Tuning a nanobody against NtrC

The starting design is a 117-residue nanobody that lays its CDR3 loop along a beta strand of NtrC, a bacterial DNA-binding transcriptional regulator, while its framework rests against the neighbouring helices. Every structure and every effect on binding described here comes from computation, not from an experiment.

Target sequence: MGIVCVIDDDASVRKSLASLLKSAGYTALPFASGEEFLASGPPDDAICVLIDLKMKGMSGLDVQRQLVQRNATVPVILMSSHGDDESVRRAFAHGAVAFLRKPFPSDDMIDLIDQIAAGGRPA

Starting nanobody: QWQLVESGGGLVQAGGSLRLSCTASGFSISTYGIGWYRQTAGNEREWVAFISSGGSTDYADSVKGRFTISRDNAKNTVYLQMNSLKPEDTAVYYCAAIGEYVILFSWGQGTPVTVSS

The predicted pose of the binder on its target:
Amino acid sequence: MGIVCVIDDDASVRKSLASLLKSAGYTALPFASGEEFLASGPPDDAICVLIDLKMKGMSGLDVQRQLVQRNATVPVILMSSHGDDESVRRAFAHGAVAFLRKPFPSDDMIDLIDQIAAGGRPA
Amino acid sequence: QWQLVESGGGLVQAGGSLRLSCTASGFSISTYGIGWYRQTAGNEREWVAFISSGGSTDYADSVKGRFTISRDNAKNTVYLQMNSLKPEDTAVYYCAAIGEYVILFSWGQGTPVTVSS
């Protein structure tokens, strides 16, 4: 179906999200840090990148900023257990397409990703 | 596929009025709050106004008394009525749908507003 990158420094969350994506027909590429992800870069055909906001080292906002600086066009979804207004505004200002507040229903994440896969990429 | 489309921007003289629209497609706004944000060159987007799914409103101090946000769920649309516009209100305006778990942003377009002195 398609590739989804998952960046989260919590191994249990990362594994759970990868399993959920696989069950929905996606290929999950997990990364334990923003640094690890940026060293690899997103595959050219990745559907989207799912990034935890609060991580050791680079934050999800730092990763998003780096993707913008690299002219990456891959859609970015940020997630956080703290969806405070400031974090949401910063995600929006840096060009994320969506924000997920943890804990979120698995169907909400999959529906969001399905919609992006169906035609959300800018031409 | 979900979309949020901003419209209604334009060029207006200081003291004038504009009404912006945020229209959703691919989902219903009935369970979402809607936020308006604006961005000037070189700055982060700043929050302007919010309306909850139940109709409660809140505004940034810089726009209180001049801007009014309203919703029409039947048209899947939220409006931002901007009165007594000032040159400081010049920006590109964006909306976002704010749910309990999922926040959907508009993709990169916005509706530009220019207020000439």
């Amino acid at each position: 179906m398609g590739i989804v990158c998952v960046i989260d420094d919590d191994a249990s969350v990362r594994k759970s999200l990868a399993s959920l994506l696989k069950s929905a027909g996606y290929t999950a590429l997990p990364f334990a840090s923003g640094e690890e992800f940026l060293a690899s870069g997103p595959p050219d055909d990745a559907i989207c990148v799912l990034i935890d906001l609060k991580m050791k080292g680079m934050s999800g906002l730092d990763v998003q900023r780096q993707l913008v600086q690299r002219n990456a066009t891959v859609p970015v979804i940020l997630m956080s257990s703290h969806g405070d207004d400031e974090s949401v505004r910063r995600a929006f200002a840096h060009g994320a397409v969506a924000f997920l507040r943890k804990p979120f229903p698995s169907d909400d994440m999959i529906d969001l990703i399905d919609q992006i896969a169906a035609g959300g990429r800018p031409a | 596929q979900w979309q949020l489309v901003e419209s209604g921007g334009g060029l207006v003289q200081a003291g004038g009025s504009l009404r912006l629209s945020c229209t959703a497609s691919g989902f219903s706004i009935s369970t979402y709050g809607i936020g308006w944000y604006r961005q000037t060159a070189g700055n982060e987007r700043e929050w302007v106004a919010f309306i909850s799914s139940g109709g409660s409103t809140d505004y940034a101090d810089s726009v209180k008394g001049r801007f009014t946000i309203s919703r029409d769920n039947a048209k899947n649309t939220v409006y931002l009525q901007m009165n007594s516009l000032k040159p400081e209100d010049t920006a590109v305006y964006y909306c976002a749908a704010i749910g309990e778990y999922v926040i959907l942003f508009s993709w990169g377009q916005g509706t530009p507003v220019t207020v000439s002195s």

Numbering runs sequentially along each chain, without an antibody scheme. In CDR3, Tyr101, Ile103 and Phe105 form backbone hydrogen bonds with target Arg101, Phe99 and Val97 respectively, much like an added strand. Binder Tyr101 lies against target Pro103, Phe104 and Pro105, while the other two side chains cover a hydrophobic patch around target Val88 and Phe99. Framework Tyr37, Arg45 and Trp47 meet the target helix carrying Arg89 and Phe92.

Each mutant is built on the baseline, the best design so far, and its mutations are carried forward only if it improves on that design.

Mutant G99Y+Y101K is predicted to bind the target far more weakly. In the baseline, both binder positions hydrogen-bond through their backbones to target Arg101. The mutant has no reliable pose, so any reason is an inference: a bulky ring may not fit in place of glycine, or lysine may be a poor substitute for an aromatic face against the target's prolines.

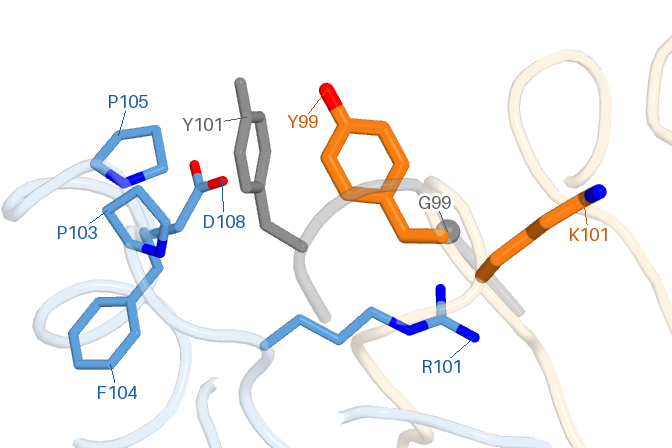
G99Y+Y101K laid onto the baseline pose near target Arg101 and Phe104, with old side chains in gray, new ones in orange and target residues in blue. The close-ups each come from a single predicted structure, whose polar contacts are dashed; the discussion ignores those that don't recur across predictions.

For Y101F+V102L, the computed binding outlook is likely positive. Binder Phe101 keeps the tyrosine's backbone bond and its contacts with target Pro103, Phe104 and Pro105, suggesting that the hydroxyl is dispensable. Binder Leu102 still touches target Leu100 but gives up Asp108. Elsewhere, framework Trp2 reaches target Asp111, and framework Trp107 gains contact with target Ile116 and a hydrogen bond to the Val97 backbone. Neither mutation can be credited alone, and both enter the baseline.

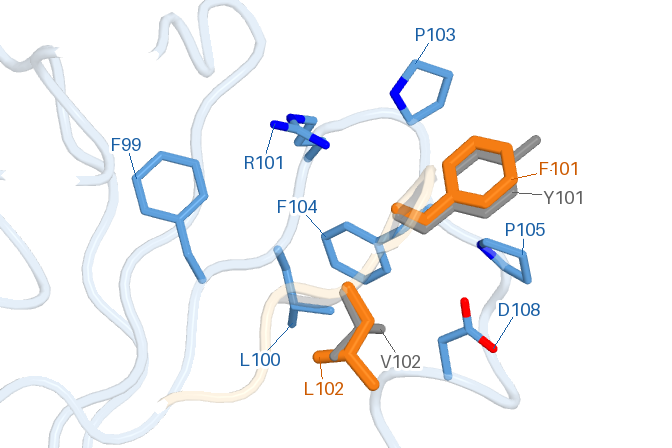
Y101F+V102L beside target Leu100, Pro103, Phe104, Pro105 and Asp108.

Following L102F+S106D, the complex is predicted to be much less stable. Binder Leu102 sits against target Leu100 in the baseline, and binder Ser106 only grazes target Phe92. The mutant cannot be placed with confidence. The larger ring may crowd the strand pairing, or the new carboxylate may be costly beside a hydrophobic surface.

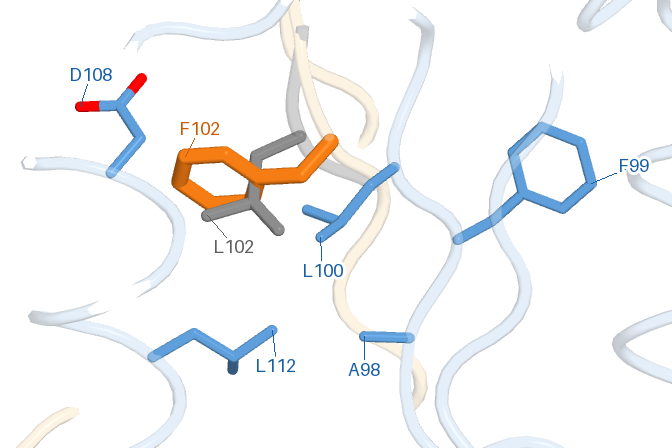
L102F with target Ala98, Leu100 and Leu112.

Mutant G99R+F101Y+L102I shows sharply diminished binding in the prediction. No dependable pose remains to compare with the baseline's contacts along target Leu100 and Arg101. Tyrosine at binder position 101 is accommodated in the starting design, so suspicion falls more on the lost glycine or the beta-branched isoleucine.

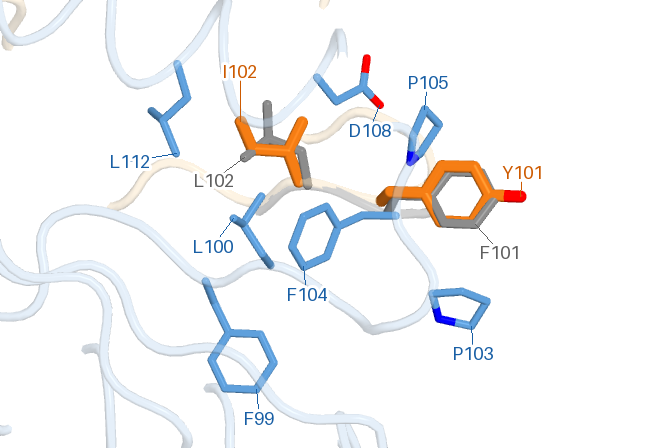
F101Y and L102I near target Leu100, Phe104 and Pro105.

The modelled outlook for E100Y+F101Q is strongly negative. Baseline Glu100 bonds to target Arg101 through its backbone, and binder Phe101 covers the target's Pro103 to Pro105 stretch. The mutant's placement is uncertain, but exchanging that ring for a polar glutamine plausibly removes useful hydrophobic packing. The new tyrosine may contribute too.

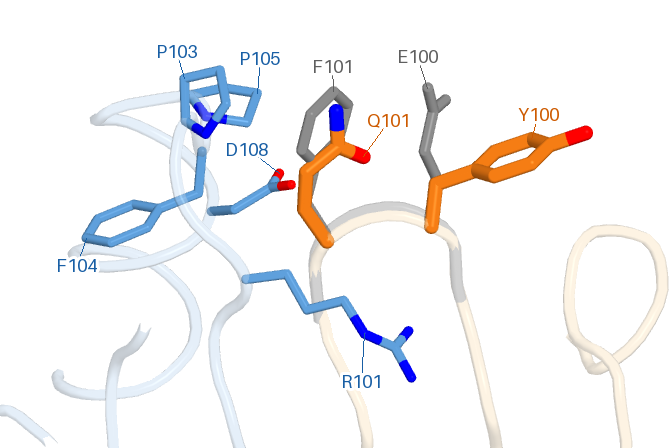
E100Y+F101Q with target Arg101, Pro103, Phe104 and Pro105.

Following S56N+I103E+L104A, the computed complex is far less stable. In the baseline, binder Ser56 has no lasting target contact and binder Leu104 only a marginal one, whereas binder Ile103 nestles against target Val88, Phe99 and Arg101. A charge in that largely hydrophobic site seems the likeliest problem, although there is no trustworthy mutant pose to check.

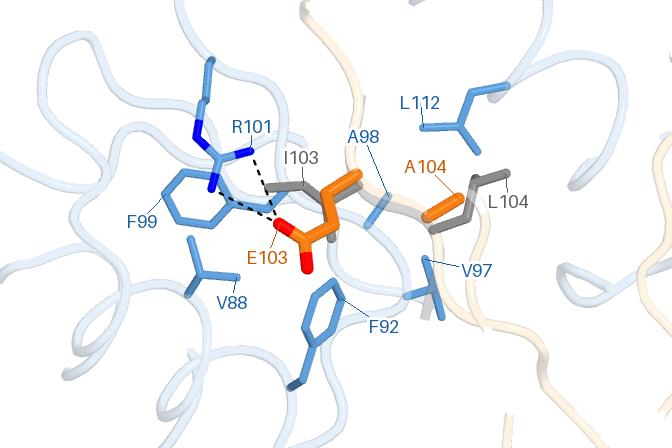
I103E and L104A among target Val88, Phe92, Val97 and Phe99.

Mutant E100A+F101Y+F105I has greatly diminished predicted binding. Binder positions 100 and 101 keep their contacts, so the visible change is at 105. There the phenylalanine spans target Val88, Ala91, Phe92 and Ala96 through Phe99, while isoleucine reaches only Phe92 and loses the backbone bond to Val97. The salt bridge from framework Glu44 to target Arg90 also goes. The smaller, branched side chain probably cannot fill the ring's place.

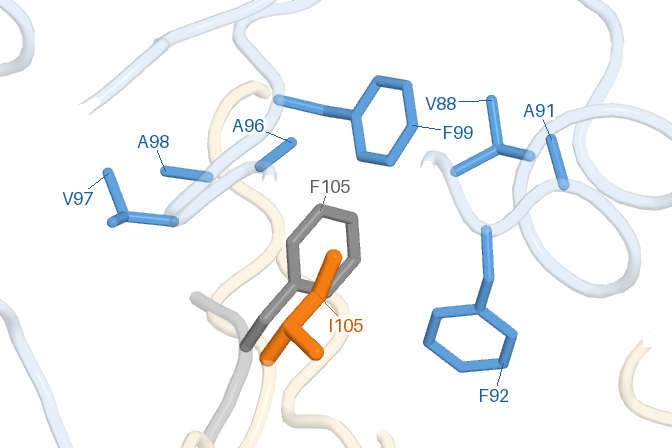
F105I against target Val88, Ala91, Phe92 and Val97.

For I98E+F101W+I103M, the predicted binding outlook is likely positive. Binder Trp101 keeps the backbone bond and the packing against target Phe104 and Pro105, trading Pro103 for Leu100 and Asp108. The flexible binder Met103 retains the isoleucine's contacts and adds target Phe92. Binder Glu98, replacing a residue that hardly meets the target, lands near target Asp85, a pairing of like charges that would normally be unfavorable.

The surroundings shift as well. Binder Asp58 gains a salt bridge to target Arg89 and binder Arg45 a backbone bond to target Ala93, while the bridge to target Arg90 and some framework packing on target Phe92 disappear. Better hydrophobic coverage may explain the gain, but the mutations are not separated, and all three join the baseline.

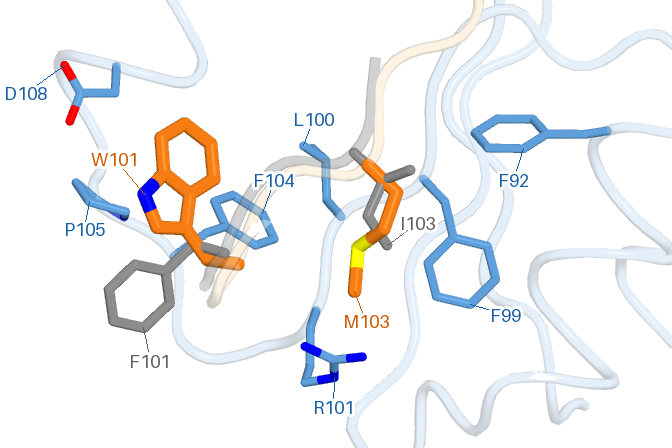
F101W and I103M with target Phe92, Phe99, Leu100, Phe104 and Asp108.

Following L102I+M103I, the complex is expected to be much less stable. Binder Ile102 sits more firmly on target Ala98 and Leu100 than the leucine does, and binder Glu98 gains a salt bridge to target Arg101. However, binder Ile103 loses target Phe92, and the bonds to target Arg89 and Ala93 vanish. Adjacent beta-branched residues may shift how the nanobody sits, though this mixed exchange does not fully explain so large a drop.

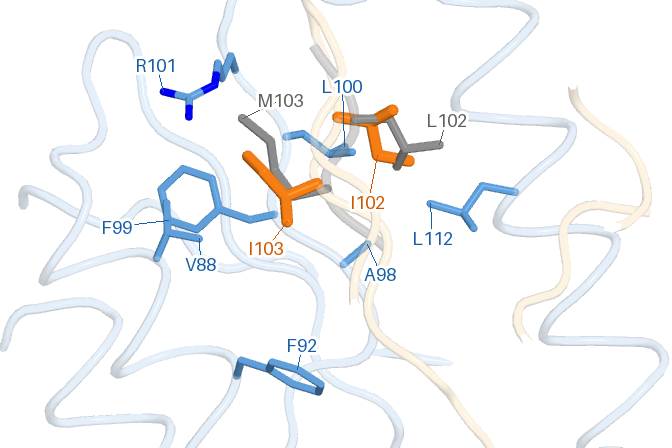
L102I+M103I beside target Val88, Phe92, Ala98 and Leu100.

Mutant F50R+F105N is computed to bind far more weakly. Binder Asn105 keeps contact with target Phe92 and Val97 and even adds a hydrogen bond to the Ala96 backbone, which may not repay the loss of a buried ring. Binder Arg50 makes no consistent contact, but it replaces a residue bordering target Arg89, and its positive charge could explain why binder Asp58 loses its salt bridge there.

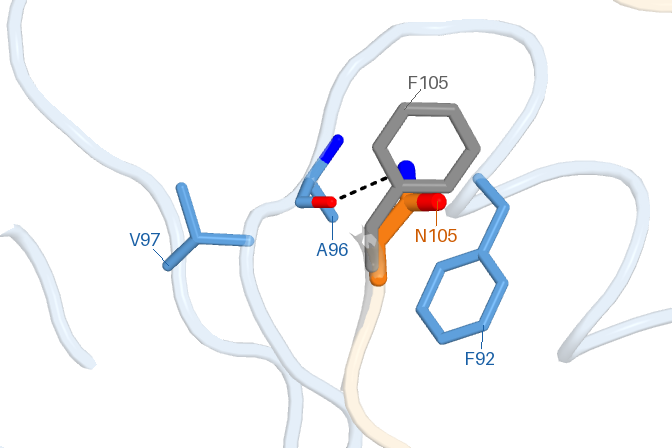
F105N with target Phe92, Ala96 and Val97.

The computed outlook for E98Y+G99S+F105S is strongly negative. The mutant removes the like charge near target Asp85, yet finds no convincing pose. Serine is probably too small and polar to replace binder Phe105 against target Phe92 and Val97, and losing the glycine may disturb the loop as well.

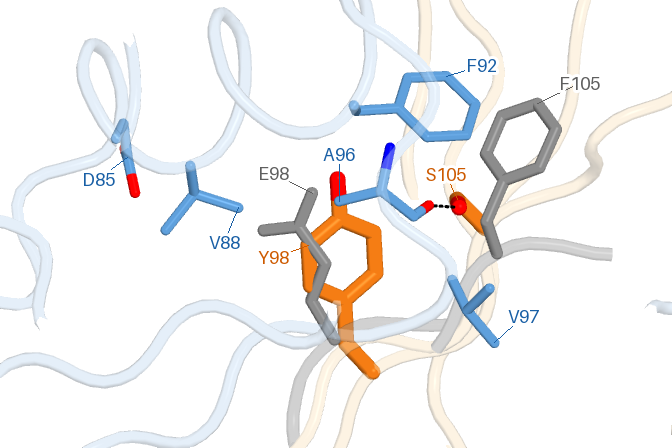
E98Y and F105S near target Asp85, Val88, Phe92 and Val97.

Following F50W+E98I+G99R, the modelled complex is far less stable. None of the new residues holds a contact with the target. The backbone bond from binder position 99 to target Arg101 is gone, as are framework bonds to target Ala93 and His94, although binder Phe105 gains some packing. Glycine may allow a loop conformation that other residues adopt less easily.

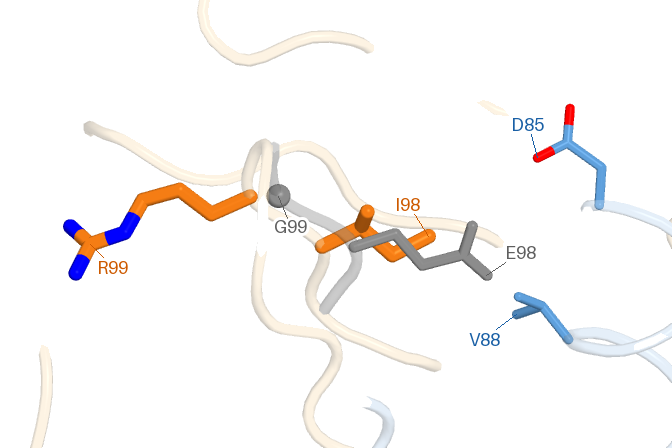
E98I and G99R with target Asp85 and Val88.

Mutant W101Y+L102G+F105T has much diminished predicted binding. It shrinks the binder's ring beside target Phe104, removes the one beside target Phe92, and puts a flexible glycine in the pairing strand. No pose is reliable, but less packing and a looser strand could both contribute.

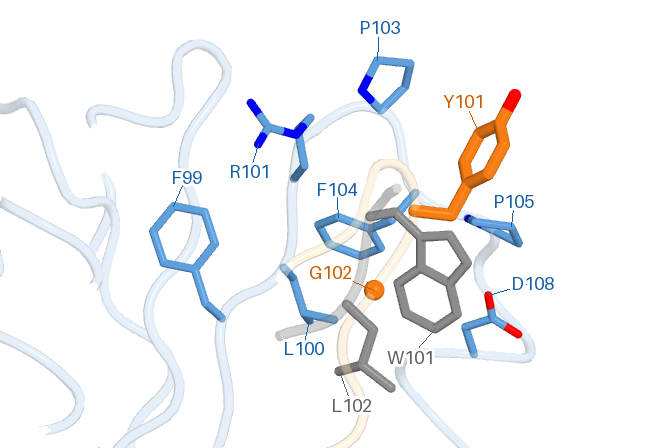
W101Y and L102G beside target Leu100, Arg101 and Phe104.

For A96Q+L102F+F105Y, the predicted outlook is heavily negative. In the baseline, binder Ala96 and Phe105 both touch target Phe92, and binder Leu102 lightly brushes the target strand. Every replacement is larger, and two bring polar groups toward a hydrophobic patch. Crowding is a reasonable guess, with no settled pose to confirm it.

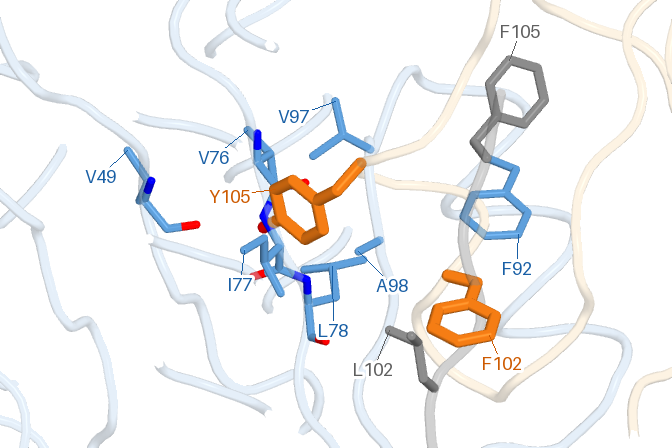
L102F and F105Y laid onto the baseline pose, with target Leu78, Phe92, Val97 and Ala98.

Following F50Y+M103G+F105L, the complex is predicted to be much less stable. Glycine removes the binder's methionine side chain from target Val88, Phe92 and Phe99, while leucine trims the neighbouring aromatic contact. The mutant has no clear placement. Hollowing out this patch probably matters more than the change at peripheral binder position 50.

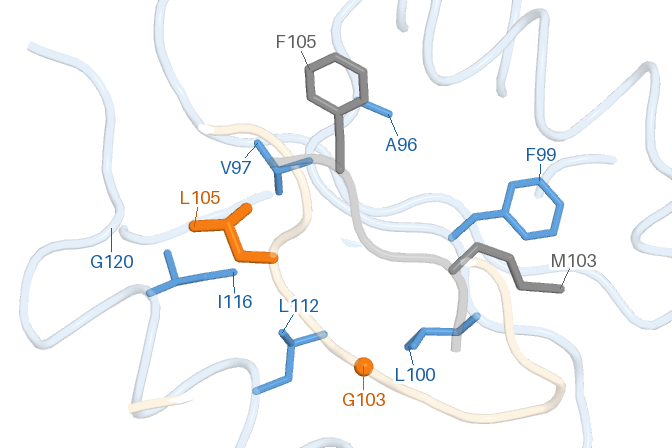
M103G and F105L laid onto the baseline pose, with target Val97, Phe99 and Leu100.

Mutant G99L+W101Y+L104I is expected to bind far more weakly. It alters the binder glycine that bonds to target Arg101, the tryptophan that reaches target Leu100 and Asp108, and a leucine with only glancing contacts. Without a credible pose the cause stays open, though the result matches the other mutants that replace binder Gly99.

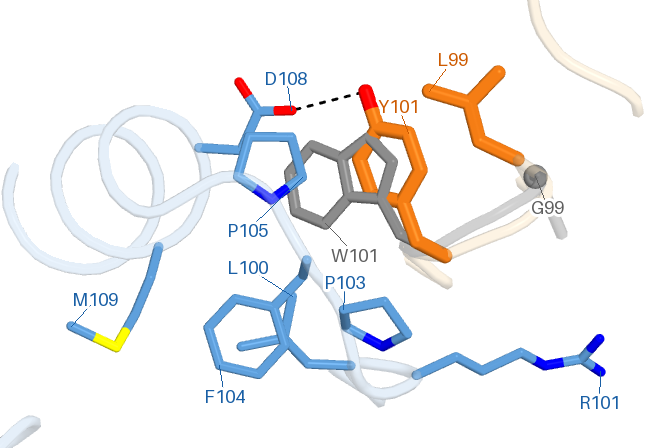
G99L and W101Y near target Leu100, Arg101, Phe104 and Asp108.

The modelled outlook for D58S+E98I is strongly negative. Neither new residue keeps a target contact, so the like charge near target Asp85 goes, but so does the salt bridge to target Arg89. Binder Gly99 also loses its bond to target Arg101, and binder Met103 leaves target Phe92. The salt bridge may be worth more than the repulsion costs, or binder Glu98 may help position the loop.

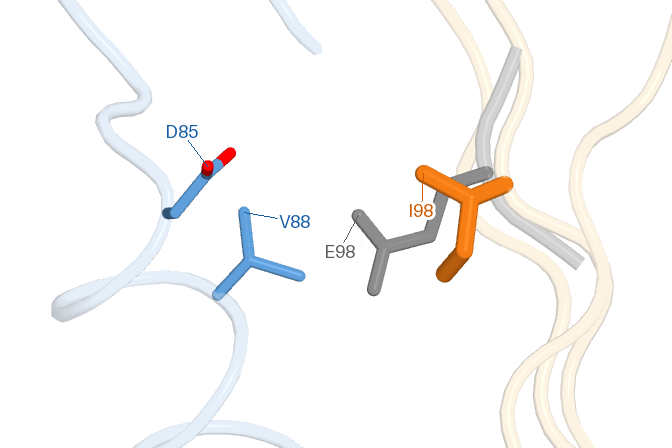
E98I beside target Asp85 and Val88.

The best design overall is the starting nanobody with I98E+Y101W+V102L+I103M. It is predicted to bind far better than the start, with moderate confidence in the modelled interface.

Final nanobody: QWQLVESGGGLVQAGGSLRLSCTASGFSISTYGIGWYRQTAGNEREWVAFISSGGSTDYADSVKGRFTISRDNAKNTVYLQMNSLKPEDTAVYYCAAEGEWLMLFSWGQGTPVTVSS

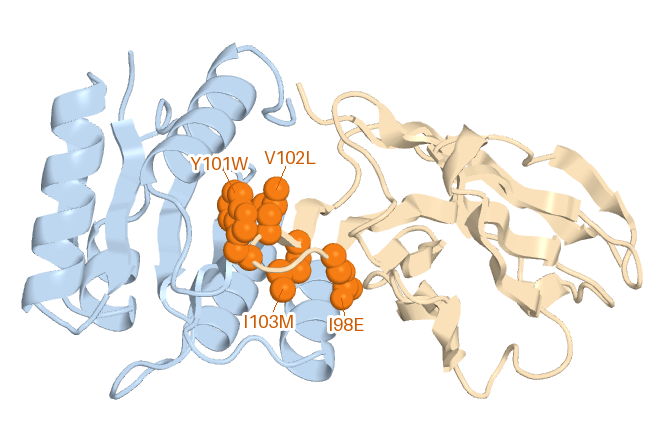
The whole final complex, with the target in pale blue, the binder in pale orange and the side chains that differ from the start as orange spheres.

For this target, the predictions favor a CDR3 that pairs its backbone with target Val97, Phe99 and Arg101 and presents large hydrophobic side chains at alternating positions. On the binder, that means an aromatic at 101, with tryptophan in the best combination, methionine at 103 beside leucine at 102, and phenylalanine at 105. They also favor keeping binder Gly99, an aspartate at binder position 58 facing target Arg89, and the framework aromatics Trp2, Tyr37, Trp47 and Trp107 around the loop.

The predictions disfavor mutants with a side chain at binder position 99, phenylalanine or glycine at 102, or small, polar or charged residues in place of the hydrophobic anchors at 101, 103 and 105. Since every mutant combines several mutations, these individual preferences are inferred. An extra hydrogen bond or salt bridge is not enough to improve predicted binding when the hydrophobic anchors or their supporting contacts are given up with it.